# Designing a nanobody against a bacterial RelE/StbE family toxin

The target is a bacterial type II toxin-antitoxin system mRNA interferase toxin of the RelE/StbE family.

Target sequence: MDKPCEVYASKRFERQLNKLPRYIQSSIQAWVASVEEEGVRKVRLLKGYHDEPLRGKRRGERSVRLSRAYRLFYTEDEHESFLIIRILEVNKHDY

Starting nanobody, numbered sequentially along the chain: QVKLEESGGGLVQAGGSLRLSCAASGRTIAFFDQGWFRQTPGKERELVAAIESIVDDKHYADSVKGRFTISRDNAKSTVYLQMNSLKPEDTAVYYCAAIRRRRNEEYWGPGTQVTVSS

Predicted starting complex, target first:
């Protein structure tokens, strides 16, 4: 049984939002809505997001592909009856 | 917990301008819709302007369109209301709010008085 998900923003991510292109902001909005509505586990099944665990220095974090150039980074923590999803940052990947 | 604090209210002559600020502290509010409401004695609180979470889509009451501008500075966790061409009818207590409807969460500031004299 999937626990309900609550999505929160880090301070770093909050500061980034104004600088992101509108289409990335819309993609973030859609991802957040889907995670809260359907649960992060179902959203991970969507192949377009390429939701993958990170390794090395970012171990314990996951990344989601928002576009060819942008990735969203988040953590998941269990808290009593729900999952806490914390968005850490969005980074542009220079190709 | 989120704490909201308004500032920038005061007394101003008709035709003048004021800029209200709403600073947020505590938990981040990036996923909240934010807005300004106003209330005069004996009337219900009415929406003045709102800015959507994440994206910057903005909404205004008809009575303030073209005169008021809402904006958000995420780096400062602050929402602004620029009020130009003020009228005596704009006299009210102005409240800022942060609202996340899916979570049934809302936070309100204590309000700031705006008084427009003729």
């Amino acid at each position: 049984m999937d626990k309900p998900c609550e999505v929160y923003a880090s301070k770093r991510f909050e500061r980034q939002l104004n600088k992101l292109p509108r289409y990335i902001q819309s993609s973030i909005q859609a991802w957040v809505a889907s995670v809260e509505e359907e649960g992060v586990r179902k959203v991970r099944l969507l192949k377009g997001y390429h939701d993958e665990p990170l390794r090395g220095k970012r171990r314990g974090e996951r990344s989601v592909r928002l576009s060819r150039a942008y990735r969203l980074f988040y953590t998941e923590d269990e808290h009593e009856s729900f999952l806490i999803i914390r968005i850490l940052e969005v980074n542009k990947h220079d190709y | 917990q989120v704490k909201l604090e308004e500032s920038g209210g005061g007394l101003v002559q008709a035709g003048g301008s004021l800029r209200l600020s709403c600073a947020a502290s505590g938990r981040t509010i990036a996923f909240f819709d934010q807005g300004w409401f106003r209330q005069t004695p004996g009337k219900e609180r009415e929406l003045v302007a709102a800015i959507e979470s994440i994206v910057d889509d903005k909404h205004y009451a008809d009575s303030v369109k073209g005169r008021f501008t809402i904006s958000r500075d995420n780096a400062k966790s602050t929402v602004y209301l620029q009020m130009n061409s003020l009228k005596p009818e704009d006299t009210a207590v102005y409240y800022c709010a942060a609202i996340r409807r899916r979570r049934n969460e809302e936070y309100w500031g204590p309000g700031t008085q705006v008084t427009v004299s003729s």

All the structures and binding effects we will see are computed by a model rather than measured.

1. We begin with I54S, in the binder's CDR2, where Ile54 packs against the target's Gln25, Ile28 and Gln29. Bearing this replacement, the binder is predicted to bind much less strongly, so we keep the starting design. The model cannot place the variant reliably. Small, polar serine probably leaves bare the surface that isoleucine covered.

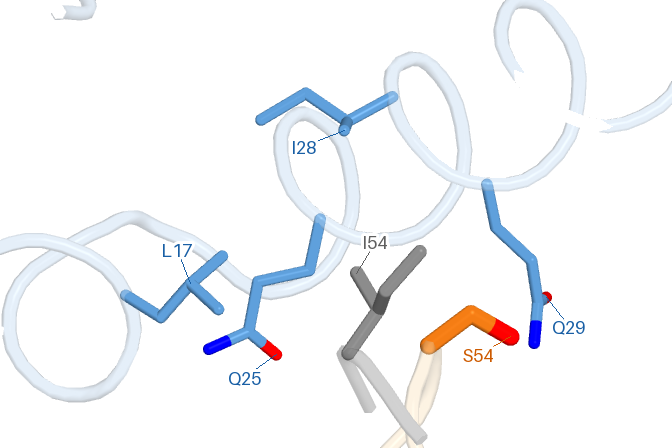
I54S, overlaid on the earlier pose near Leu17, Gln25, Ile28 and Gln29, with the old side chain gray, the new one orange and target residues blue. Throughout, dashed lines are the polar contacts of just the one model drawn; a bond that most other predictions lack is treated as absent in the text.

2. This round pairs D57E in CDR2 with R100Q in CDR3. Asp57 forms a salt bridge with the target's Arg22; Arg100 forms one with target Glu36 and hydrogen-bonds to the backbone of target Val7. Our model estimates that the pair diminishes binding, and we drop it. Glu57 keeps its bridge, but Gln100 makes only a hydrogen bond to Glu36. The lost charge and backbone bond are plausible causes, though either replacement could contribute.

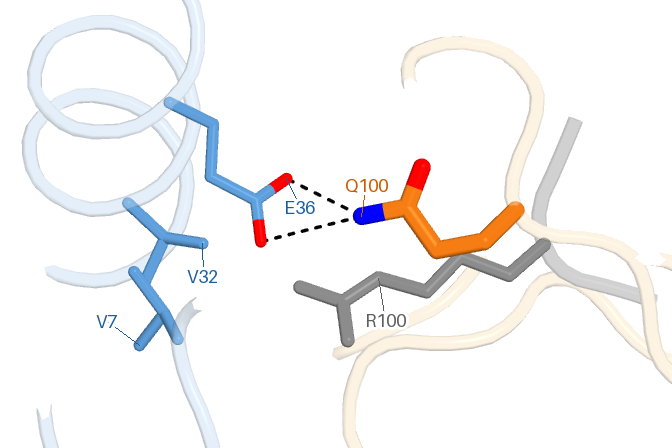
R100Q beside target Val7, Val32 and Glu36.

3. Next is R103H, in CDR3. Arg103 lies against the target's Glu6 and Glu36, forming a salt bridge with the latter. Predicted engagement of the target intensifies, making this the best design so far. His103 touches both glutamates and hydrogen-bonds to Glu36. A compact ring may suit this spot better than a long, flexible cation.

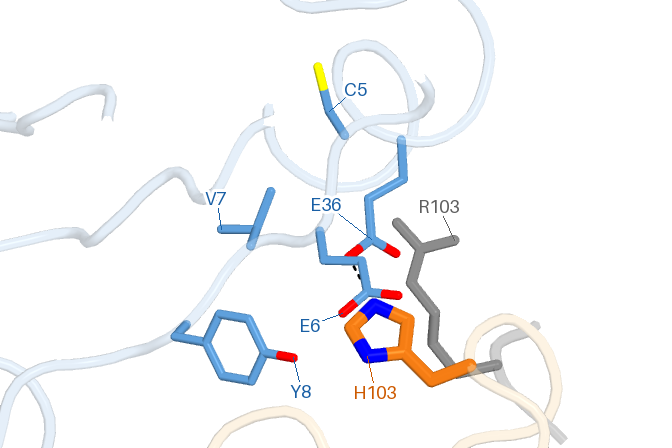
R103H beside target Glu6, Tyr8 and Glu36.

4. Now we combine T28S in CDR1 with S53N in CDR2. Thr28 hydrogen-bonds to the target's Ala9 backbone and packs against Ala9, Lys11 and Glu14, while Ser53 grazes target Gln29. Bearing both, the binder is expected to bind far less strongly, and neither stays. Ser28 bonds to Glu14 instead, and the Asn53 backbone bonds to Gln29, but binder Ile29 and Ala30 lose their backbone bonds to Glu14. That suggests a displaced CDR1.

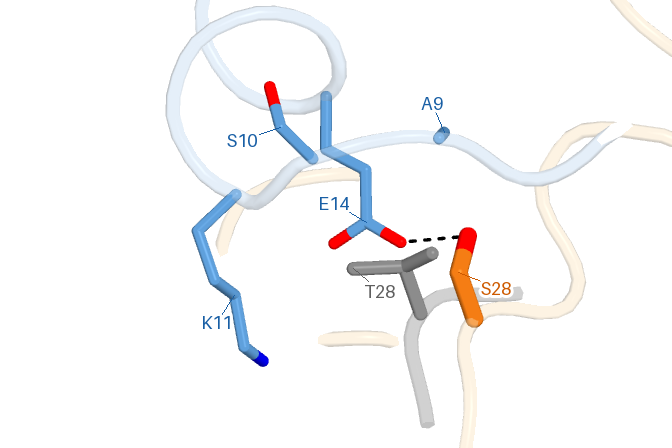
T28S beside target Ala9, Lys11 and Glu14.

5. R102T replaces a CDR3 arginine that rests on the target's Glu37 and forms a salt bridge with it. Our model estimates that binding is essentially unchanged, so Arg102 stays. Thr102 hydrogen-bonds to neighboring Glu36, which may compensate for the missing bridge.

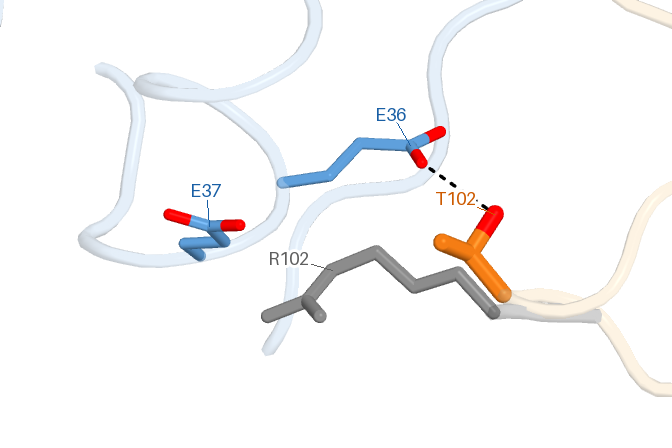
R102T beside target Glu36 and Glu37.

6. With D57N and R100K, we revisit the binder residues that hold the target's Arg22, and its Val7 and Glu36, respectively. Predicted engagement wanes sharply, and we discard the pair. Asn57 offers Arg22 only a hydrogen bond, while Lys100 keeps both of arginine's interactions. CDR1 loses packing on Ala9 and two backbone bonds to Glu14. That loosening may matter, but we cannot assign it to either replacement.

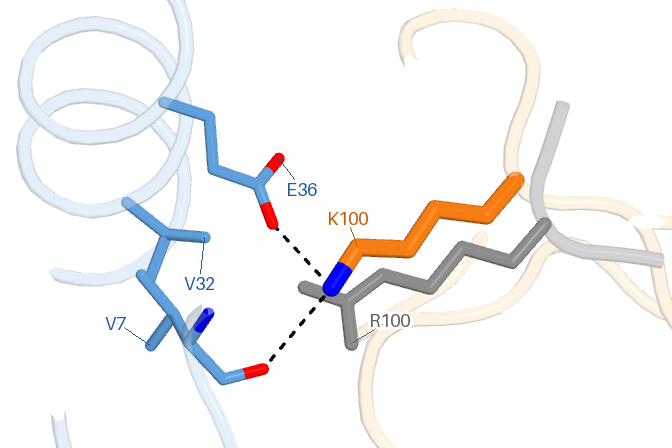
R100K beside target Val7, Val32 and Glu36.

7. Here R102N and H103I change the CDR3 neighbors that contact target Glu37, and target Glu6 and Glu36, respectively. Bearing them, the binder is predicted to bind much less strongly, so both go. Asn102 only brushes the target, Ile103 makes no lasting contact, and the binder's framework Asn74 lets go of target Asn18. This acidic patch probably needs polar partners that can reach it.

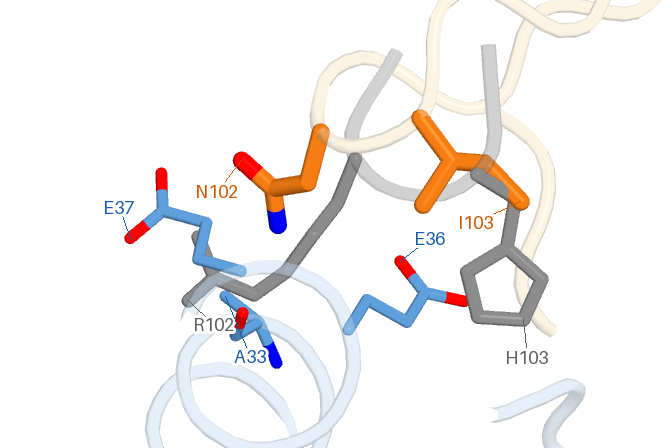
R102N and H103I near target Ala33, Glu36 and Glu37, with the earlier binder overlaid on the new pose.

8. This round brings I54Q and R100I. Ile54 sits against the target's Gln25, Ile28 and Gln29, and Arg100 holds target Val7 and Glu36. Our model estimates that the pair greatly diminishes binding, and we move on without it. No dependable pose emerges. We have put a polar group at a packing site and a hydrocarbon at a charged site, and either could be responsible.

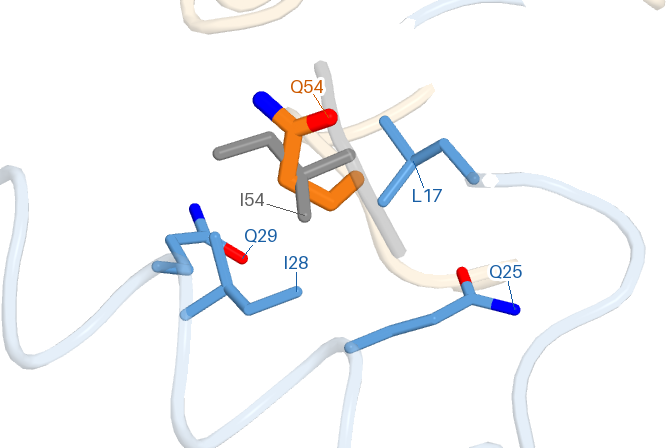
I54Q near target Leu17, Gln25, Ile28 and Gln29.

9. Next come V55L and R100T. Val55, in CDR2, packs against the target's Arg22, Gln25 and Gln29, while Arg100 again starts from its bonds to Val7 and Glu36. Modelled engagement wanes steeply, so neither is kept. The variant's position is uncertain. Short, neutral threonine cannot make a salt bridge, a possible cause, but leucine's own effect remains unknown.

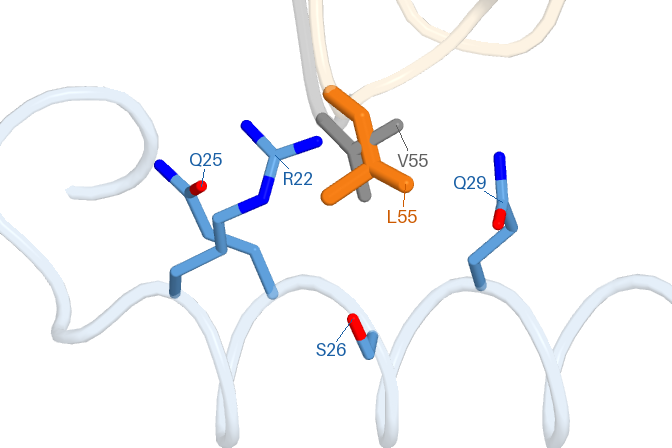
V55L near target Arg22, Gln25, Ser26 and Gln29.

10. We now try A30V with H103L. Ala30, in CDR1, touches target Glu14 and bonds to it through its backbone; His103 touches target Glu6 and Glu36, hydrogen-bonding to the latter. Bearing these replacements, the binder is predicted to bind less strongly, and we set them aside. Val30 keeps only the packing, and Leu103 touches only Glu6. CDR1 contacts rearrange, and CDR2 gains bonds to target Gln29. Leucine's inability to hydrogen-bond with Glu36 may be part of the cost.

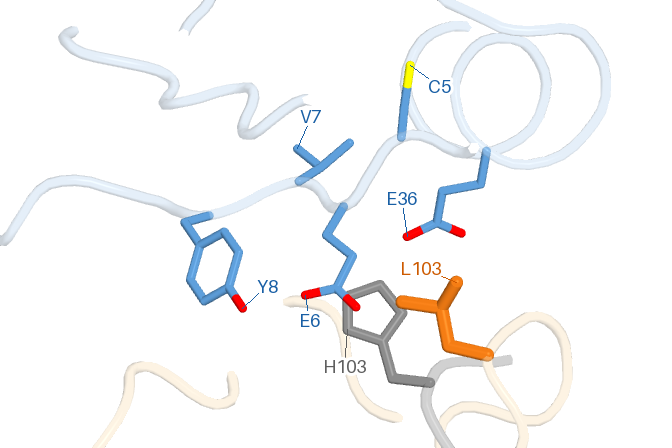
H103L beside target Glu6, Tyr8 and Glu36.

11. I54P returns to the isoleucine resting on the target's Gln25, Ile28 and Gln29. Our model estimates that it diminishes binding severely, so Ile54 remains. We get no trustworthy complex. Proline is nonpolar, but it has less reach and constrains the backbone, so shape probably matters here as well.

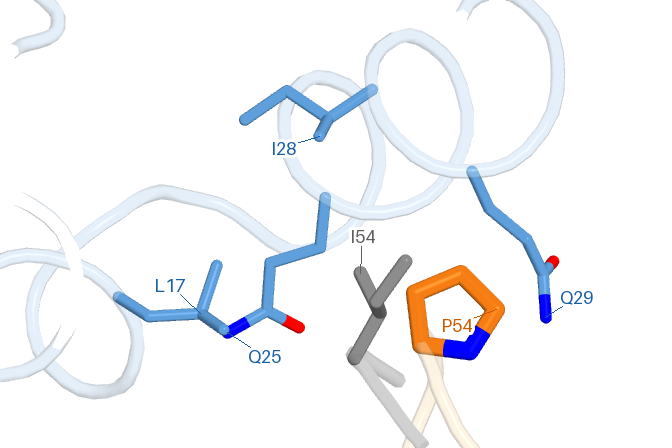
I54P, overlaid on the earlier pose near target Leu17, Gln25, Ile28 and Gln29.

12. T28D changes the threonine that bonds to the target's Ala9 backbone and touches Ala9, Lys11 and Glu14. Predicted engagement persists about unchanged, and we retain Thr28. Asp28 preserves the backbone bond and packs on Ala9 and Glu14, though binder Asn74 and Ser77 lose contact with Glu14. The preserved bond, which Ser28 lacked, may explain the tolerance.

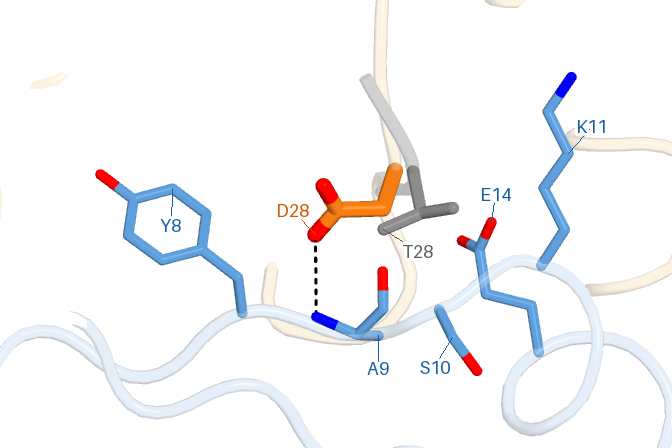
T28D beside target Ala9, Lys11 and Glu14.

13. This round joins T28S and V55F, altering the binder's contacts with target Ala9, Lys11 and Glu14 in one loop and with Arg22, Gln25 and Gln29 in another. Bearing both, the binder is expected to bind far less strongly, and we leave them behind. The model finds no convincing placement. Serine might loosen CDR1, or phenylalanine might crowd the target helix; we cannot separate the two.

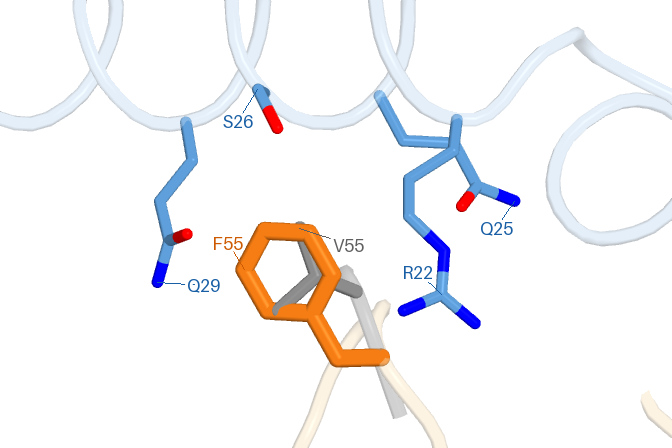
V55F near target Arg22, Gln25, Ser26 and Gln29.

14. Now we pair F32Y with V55L. Phe32, in CDR1, has no consistent target contact, while Val55 lies on target Arg22, Gln25 and Gln29. Our model estimates that the pair boosts binding, and both join the best design so far. Tyr32 still makes no regular contact. Leu55 adds packing on target Ser26 and a backbone bond to Arg22, and binder His103 now touches target Tyr8. Leucine's extra reach is a plausible reason, although tyrosine could act indirectly. This also points to R100T as the likelier problem in round 9.

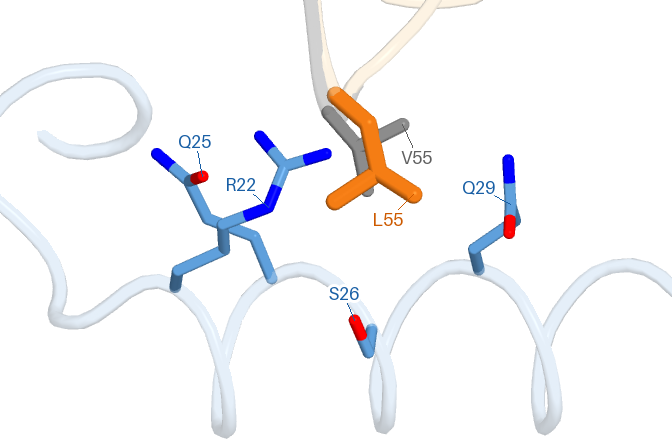
V55L beside target Arg22, Gln25, Ser26 and Gln29.

15. R100K now comes alone, replacing the arginine that holds the target's Val7 backbone and Glu36. Predicted engagement wanes dramatically, so Arg100 stays. Lysine makes both interactions, so these contacts do not explain the size of the drop. Elsewhere, binder Thr28 stops packing on Ala9, and His103 on Glu36. Perhaps arginine's broad, flat guanidinium group sets a geometry that charge alone cannot.

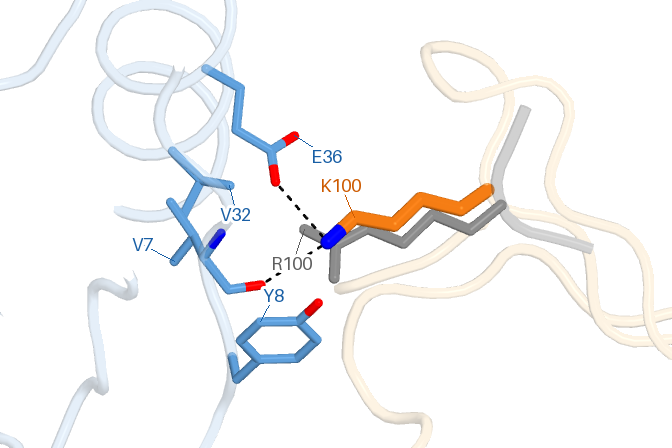
R100K beside target Val7, Tyr8, Val32 and Glu36.

16. Here we combine A30V with H103Y. Ala30 contacts target Glu14, and His103 packs against target Glu6, Tyr8 and Glu36, hydrogen-bonding to Glu36. Bearing this pair, the binder is predicted to bind more strongly and becomes the best design so far. Val30 gives up its backbone bond but touches target Phe13, Glu14 and Leu17, and binder Ile54 also reaches Leu17. Tyr103 keeps histidine's contacts and adds a bond to the Val7 backbone. Both may contribute, but the contrast with round 10 suggests that a hydrogen-bonding ring suits position 103 better than leucine.

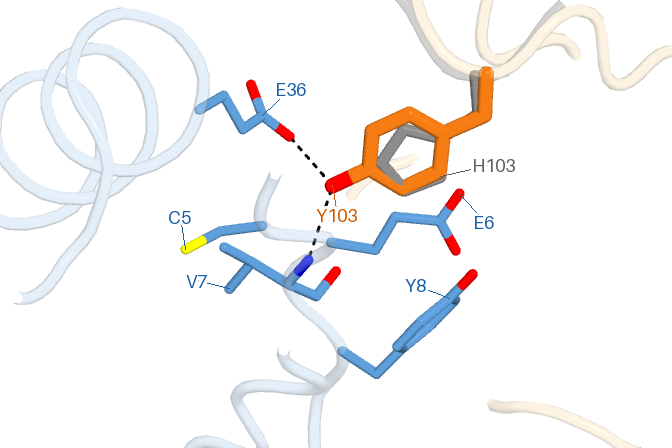
H103Y beside target Glu6, Val7, Tyr8 and Glu36.

17. This round pairs T28D with F31Y in CDR1. Thr28 contacts target Ala9, Lys11 and Glu14, while Phe31 nestles among target Val7, Tyr8, Ala9, Phe13, Val32 and Ile87. Our model estimates that the pair greatly diminishes binding, and we keep neither. There is no reliable pose to inspect. Since T28D was tolerated in an earlier design, suspicion falls on tyrosine's hydroxyl, which may fit poorly in this nonpolar pocket.

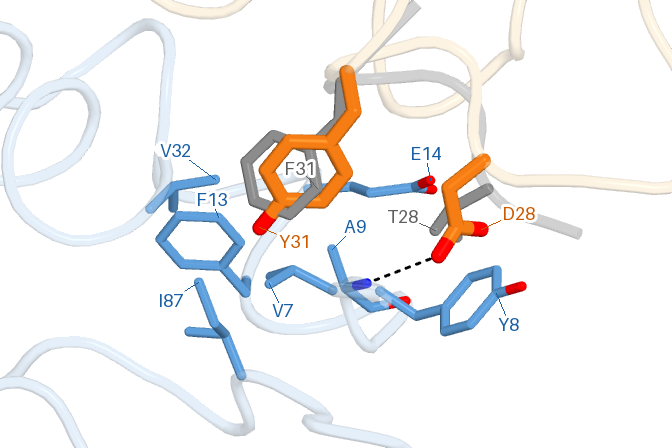
F31Y and T28D near target Val7, Tyr8, Ala9, Phe13, Glu14, Val32 and Ile87.

The best design overall comes from round 16 and carries A30V, F32Y, V55L and H103Y relative to the start. It has a confidently modelled interface and is predicted to bind far more strongly than the starting nanobody.

Final sequence: QVKLEESGGGLVQAGGSLRLSCAASGRTIVFYDQGWFRQTPGKERELVAAIESILDDKHYADSVKGRFTISRDNAKSTVYLQMNSLKPEDTAVYYCAAIRRRYNEEYWGPGTQVTVSS

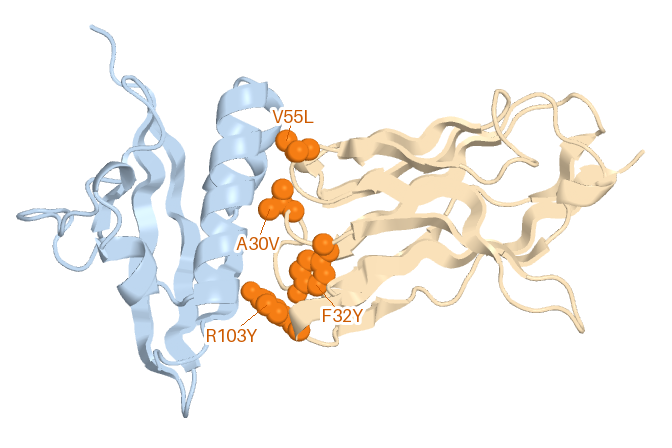
The final complex, with the target pale blue, the binder pale orange and side chains that differ from the start as orange spheres.

So what does this target want? In CDR1, the predictions favor Phe31 in the nonpolar pocket, a residue at 28 that bonds to the target's Ala9 backbone, and backbone contact with target Glu14. Val30 fits against target Phe13 and Leu17, though it was only tried with a partner. In CDR2, they favor aliphatic packing from Ile54 and probably Leu55 along the helix bearing Gln25 and Gln29, with the acidic Asp57 facing target Arg22.

In CDR3, they favor arginine specifically at 100, holding target Val7 and Glu36, and a hydrogen-bonding ring at 103, with tyrosine in the best design. Position 102 accepts arginine or threonine. The clearest things to avoid are serine or proline at 54 and even the conservative lysine at 100. On evidence from paired replacements only, the predictions also argue against serine at 28, tyrosine at 31 and purely aliphatic side chains at 103.